The target is the HicB-like antitoxin of toxin-antitoxin system domain-containing protein from the Parcubacteria group.

Target sequence: MFNLFKKDEIIPEILITYKWRCPDEIEVSIKSSEDGGYIAYINNLPGCITQAENGEELFEMIHDSIYTYLEVPRRYQPFMPTYFPPEDLRQQLNIKIPEKYLKDKFVLQRTQ

Starting nanobody, numbered sequentially along the chain: EVQLVESGGGLVQAGGSLRLSCVASGIDVRYSALAWYRQPPGNERDWVATIGPIRPAYADSVKGRFTVSRDNAKNTLYLQMNSLEPEDTATYYCWDSDDDIWGQGTLVTVSS

Modelled complex:
Amino acid sequence: MFNLFKKDEIIPEILITYKWRCPDEIEVSIKSSEDGGYIAYINNLPGCITQAENGEELFEMIHDSIYTYLEVPRRYQPFMPTYFPPEDLRQQLNIKIPEKYLKDKFVLQRTQ
Amino acid sequence: EVQLVESGGGLVQAGGSLRLSCVASGIDVRYSALAWYRQPPGNERDWVATIGPIRPAYADSVKGRFTVSRDNAKNTLYLQMNSLEPEDTATYYCWDSDDDIWGQGTLVTVSS
């Protein structure tokens, strides 16, 4: 069968398919590491684990690990929905993740 | 309401450089999937590059020559175009994929 996807194209039908792979929400567990960084487990995607040195990097790495887990090709990754942290967590990501987010699982909703 | 305004187009000789800007309002470029497309005279719009909240992606035809970036403080997306060739001649558009909003375009003409 012809493979129309061998070049510099963003095919709308394929883009929609990858967006549909992204879950409506993710359940995250975040733990601090002894080196001062963080480890994140994406609980509803078994085996999807990542780590980073600070909260901003961690949320970038969470998305990287989700897109890798769902096998989204690199050219389509910028178009995928994101999972925004809660407002209070967002305000503290570059300082430290607040303790309440290190004790319990929490859920992030996807953007459109 | 979402608005995108491109600027920076003009006439440039082959081998030259040009930087395009896309000023956004009504969205936060930090959390948006914004793309550059181009429409050569008499042709369809072609994808050039996308900067998403997490990472950029580039069409193979421009990879290594073009760079997308953003300035969060100015809510502006940039396209740095280097080593320009006549085939890069086109009207360049900024696209907000989440809201399906296009700018008005800025004309780039590359002469030999």

Nothing was measured in a lab: every structure and outcome here is a computed prediction.

## Mutant 1: I54D + S97N

I54D + S97N was predicted to destabilize the complex severely. In the starting nanobody, I54 of CDR2 rested against the target's E60 and H63, and S97 of CDR3 touched the target's F79. The mutant could not be placed reliably on the target. An aspartate near E60 may have been repelled, but the two substitutions were not tested apart.

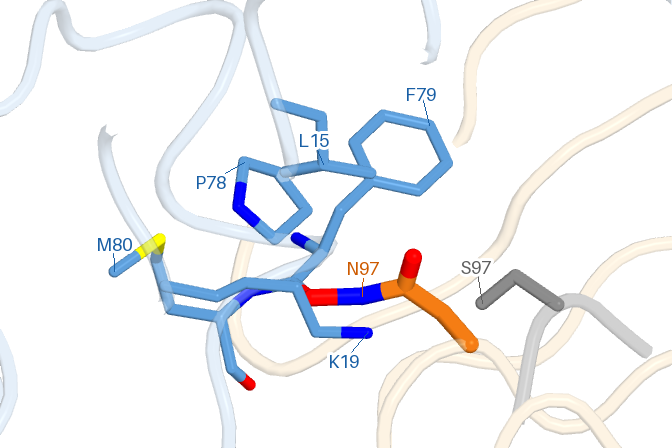
S97N near the target's K19, P78 and F79, with the old side chain in gray, the new one in orange and target residues in blue. Throughout, dashed lines are the polar contacts of just the one model drawn; a bond that most other predictions lack is treated as absent in the text.

## Mutant 2: A57Y + D98S

Predicted affinity fell sharply with A57Y + D98S. The small A57 in CDR2 had fitted against the target's R75 and P78, while D98 in CDR3 only grazed the target's Q112. No convincing complex emerged. A tyrosine ring may be too big for the alanine's space, though losing the aspartate could also have mattered.

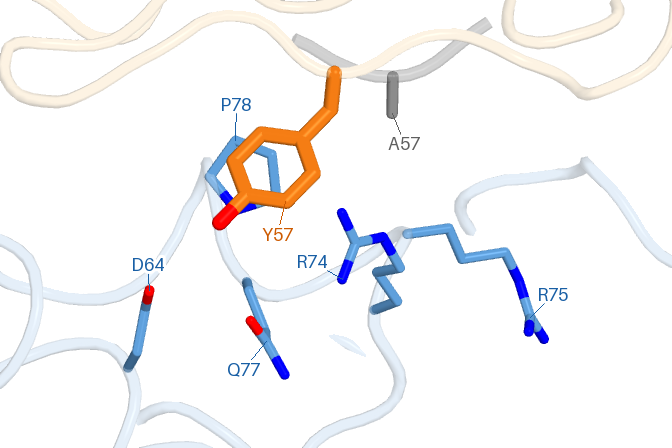
A57Y with the target's R74, R75, Q77 and P78.

## Mutant 3: T50N

T50N alone was predicted to destabilize the complex greatly. T50 in CDR2 had sat against the target's P78 and F79, and with asparagine the binding position became uncertain. Threonine is compact and offers a methyl group to those nonpolar rings, a fit that a polar amide probably could not reproduce.

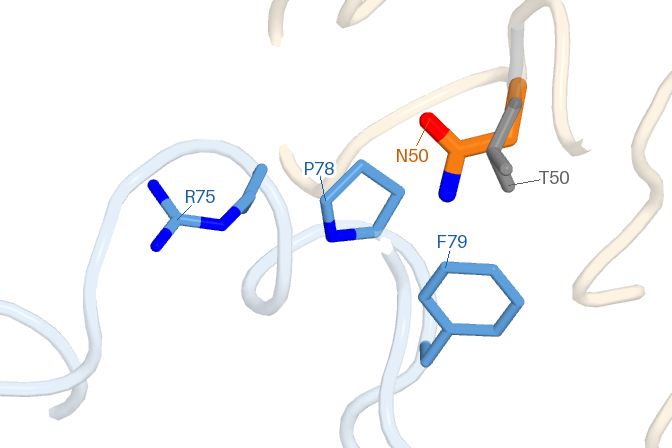
T50N, overlaid on the earlier design's pose, with the target's R75, P78 and F79.

## Mutant 4: T50Y + P53L

With T50Y + P53L, predicted affinity dropped steeply. These CDR2 residues had met the target at P78 and F79 (T50) and at T82 (P53), and the mutant had no dependable pose. Tyrosine may have crowded the target's rings, or replacing the rigid proline may have altered the loop.

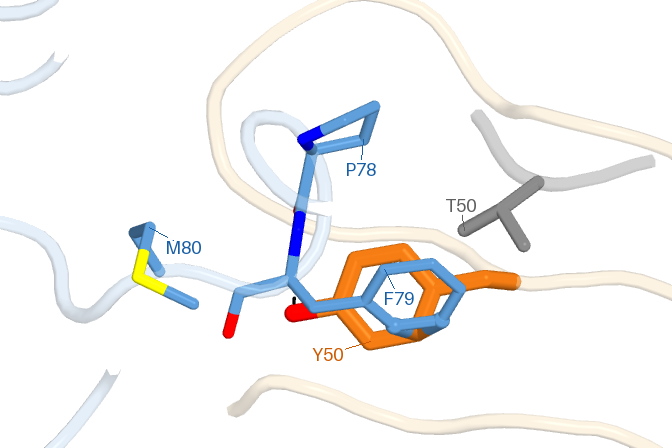
T50Y with the target's P78, F79 and M80.

## Mutant 5: R30A + G52I

R30A + G52I brought a large fall in predicted affinity. R30 in CDR1 had only brushed the target's E56, as G52 in CDR2 had the target's P78, so lost contacts hardly explain why no clear pose remained. Glycine allows tight spaces and backbone angles that isoleucine does not, which is one possible cause.

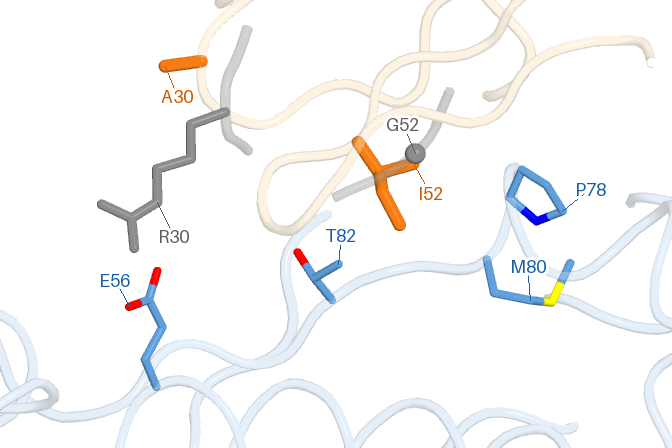
G52I and R30A with the target's E56, P78, M80 and T82.

## Mutant 6: I51N + A57G

I51N + A57G was predicted to stabilize the complex, and it became the best design so far. In CDR2, I51 had scarcely reached the target's P78, and N51 made no consistent target contact. G57 gave up the alanine's packing against the target's R75 and kept only a faint touch on P78.

Meanwhile, the nanobody's framework residue W47 gained contact with the target's F79. The loop may have settled differently and let these aromatic side chains meet, but neither substitution could be credited alone.

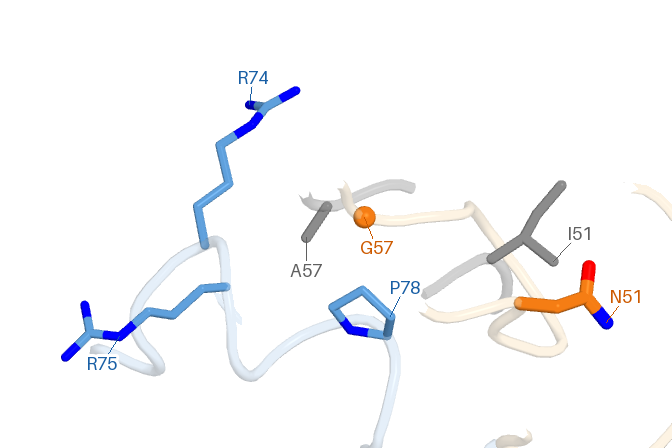
A57G and I51N with the target's R74, R75 and P78.

## Mutant 7: Y31F + T50Y

Added to the new best design, Y31F + T50Y was predicted to be strongly destabilizing. Y31 in CDR1 had leaned on the target's F84, and T50 on its P78 and F79. The mutant's placement was unreliable. Y31F removed just a hydroxyl, whereas T50Y added a whole ring, making it the likelier culprit.

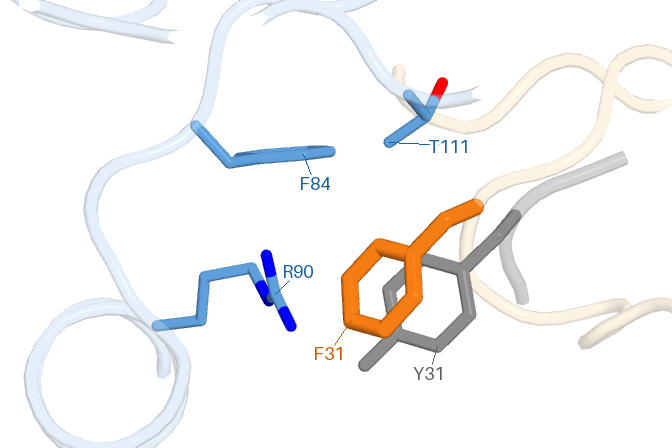
Y31F with the target's F84, R90 and T111.

## Mutant 8: T50I + I54A

Predicted affinity fell a long way with T50I + I54A, which left no trustworthy pose. T50 had contacted the target's P78 and F79, and I54 its E60, H63 and T82. Isoleucine is branched like threonine but is larger and lacks the hydroxyl, while alanine may have been too short to reach the target. Either could account for the loss.

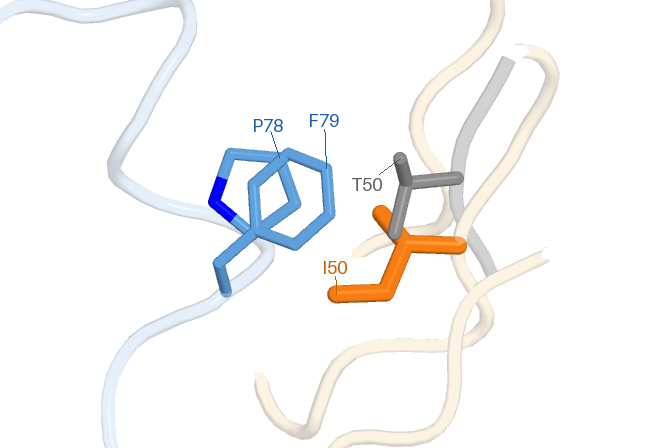
T50I with the target's P78 and F79.

## Mutant 9: P56I + G57Y

P56I + G57Y was predicted to destabilize the complex badly. Both CDR2 residues had made only glancing contact with the target's P78, and the bulkier pair yielded no credible complex. Tyrosine at 57 had also accompanied a large loss in mutant 2, suggesting limited room there, although P56I may have contributed.

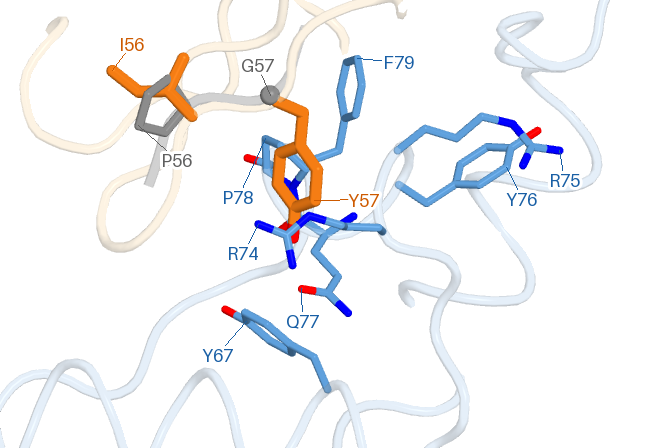
G57Y and P56I, overlaid on the earlier design's pose, with the target's Y67 and R74 through F79.

## Mutant 10: R55T

R55T on its own sent predicted affinity sharply down. R55 in CDR2 had formed a salt bridge with the target's D64, and the mutant had no well-defined pose. Threonine has neither arginine's reach nor its positive charge, so that ion pair was probably an important anchor.

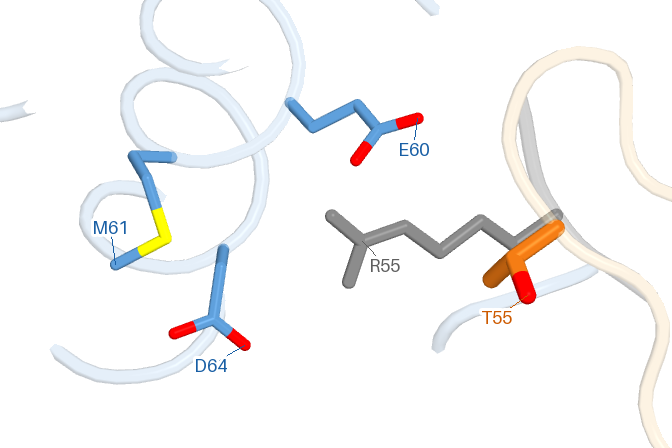
R55T with the target's E60, M61 and D64.

## Mutant 11: G57D

The single substitution G57D was predicted to destabilize the complex severely. G57 had lain just within reach of the target's P78, and with aspartate the nanobody could not be positioned with any certainty. Despite the target's nearby arginines, negative charge did not help, perhaps because the carboxylate was forced into a tight spot beside the proline ring.

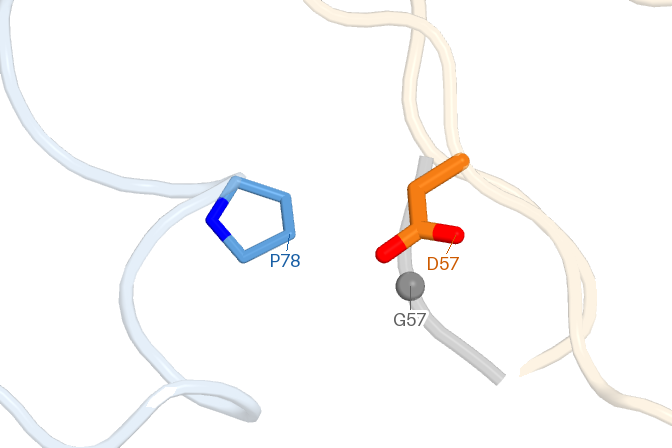
G57D with the target's P78.

## Mutant 12: Y31F

Y31F alone left predicted affinity essentially unchanged, and the best design so far stayed as it was. F31 packed against the target's F84 just as the tyrosine had, so the hydroxyl appeared dispensable. This also pointed to T50Y as the source of the loss in mutant 7.

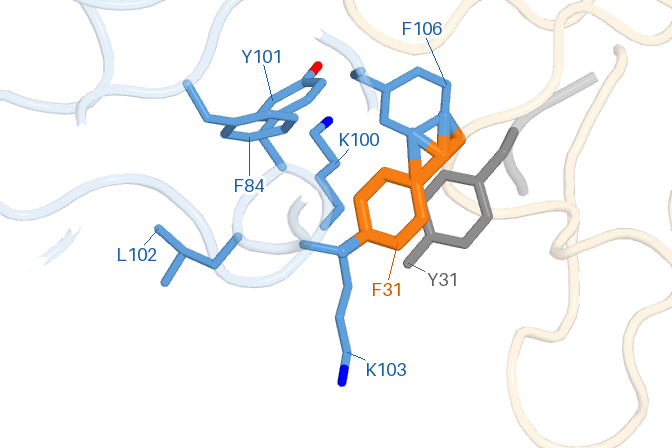
Y31F with the target's F84, K100, Y101, L102, K103 and F106.

## Mutant 13: T50K

Predicted affinity plunged with T50K. The threonine's contacts with the target's P78 and F79 gave way to an unresolved pose. Lysine is long and charged, an unlikely partner for those rings. Together with the asparagine, tyrosine and isoleucine mutants, this suggested a site closely matched to threonine's size and shape.

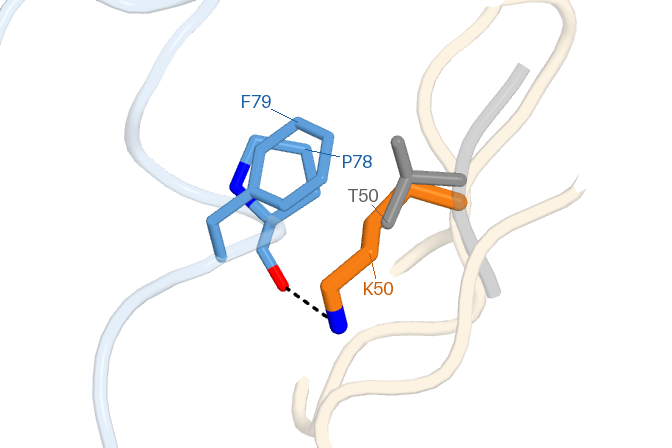
T50K with the target's P78 and F79.

## Mutant 14: A35W + A59T

A35W + A59T was predicted to destabilize the complex heavily. A35 in CDR1 had touched the target's F79, and A59 in CDR2 its D8. No reliable arrangement was found for the mutant. Tryptophan may have filled the space that F79 needed, though the effect of A59T was not separated out.

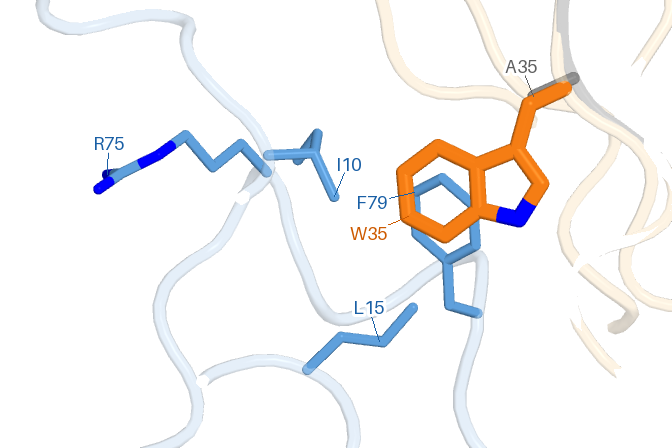
A35W, overlaid on the earlier design's pose, with the target's I10, L15, R75 and F79.

## Mutant 15: I54V + P56A

Predicted affinity rose with I54V + P56A, making this the best design so far. V54 kept the isoleucine's contact with the target's H63 but lost those with E60 and T82, while A56 grazed the target's P78 much as the proline had.

The new contacts came from the residue between them: the nanobody's R55 now hydrogen-bonded to the target's Q77 and packed against P78. Trimming its neighbors may have freed the arginine to lie closer to the target, though the share of each substitution is unknown.

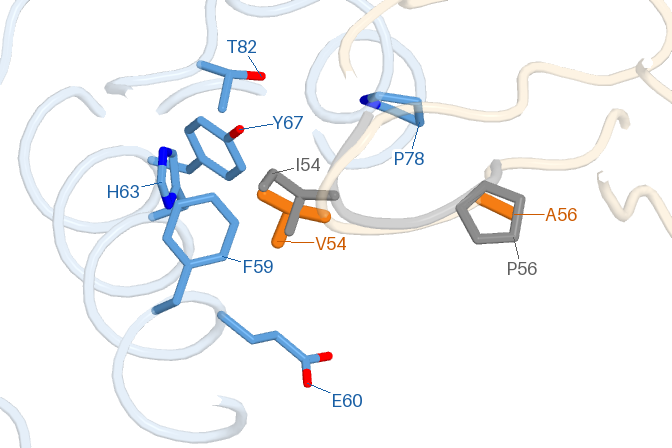
I54V and P56A with the target's E60, H63, Y67, P78 and T82.

## Mutant 16: G57A

G57A was predicted to stabilize the complex further and was kept. Where glycine had barely reached the target's P78, the restored alanine packed against both R75 and P78. A methyl group seemed to fill a space too small for aspartate or tyrosine. This hinted that I51N had driven the gain in mutant 6, although the surrounding loop had changed since then.

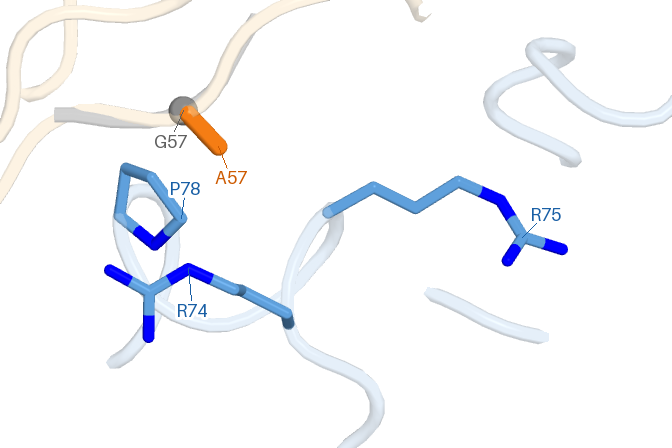
G57A with the target's R74, R75 and P78.

## What this target wants

The best design overall carried I51N + I54V + P56A, with position 57 back to alanine. Its predicted affinity was far above that of the starting nanobody, though the modelled interface was only moderately certain.

Final sequence: EVQLVESGGGLVQAGGSLRLSCVASGIDVRYSALAWYRQPPGNERDWVATNGPVRAAYADSVKGRFTVSRDNAKNTLYLQMNSLEPEDTATYYCWDSDDDIWGQGTLVTVSS

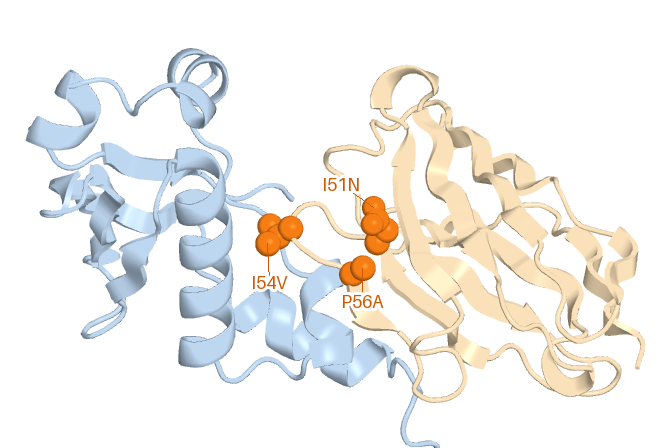
The final complex, with the target in pale blue, the nanobody in pale orange and side chains that differ from the start as orange spheres.

The predictions favor a close fit around the target's P78 and F79. The nanobody's A33, A35, T50, W95 and S97 surrounded F79, while T50 and A57 met P78. Threonine was preferred at binder position 50, and alanine at 57.

They also favor arginine at binder position 55, which in the final model paired with the target's D64, hydrogen-bonded to Q77 and packed against Y67. Nearby, the best combination was asparagine at 51, alanine at 56 and a branched, nonpolar valine at 54, facing the target's E60 and H63. At binder position 31, either tyrosine or phenylalanine suited the target's F84.

Elsewhere, the nanobody's W47 covered the target's D8, I10 and R75, and the backbone of its D60 hydrogen-bonded to D8. Its D46 and D98 formed salt bridges with the target's K6 and K19, although none of these contacts was tested in isolation.

The predictions argue against replacing the nanobody's T50, giving up R55, or putting anything bulky or charged at 57. Large side chains at binder positions 35 and 52, and aspartate or alanine at 54, are also suspect, but were seen only alongside other substitutions.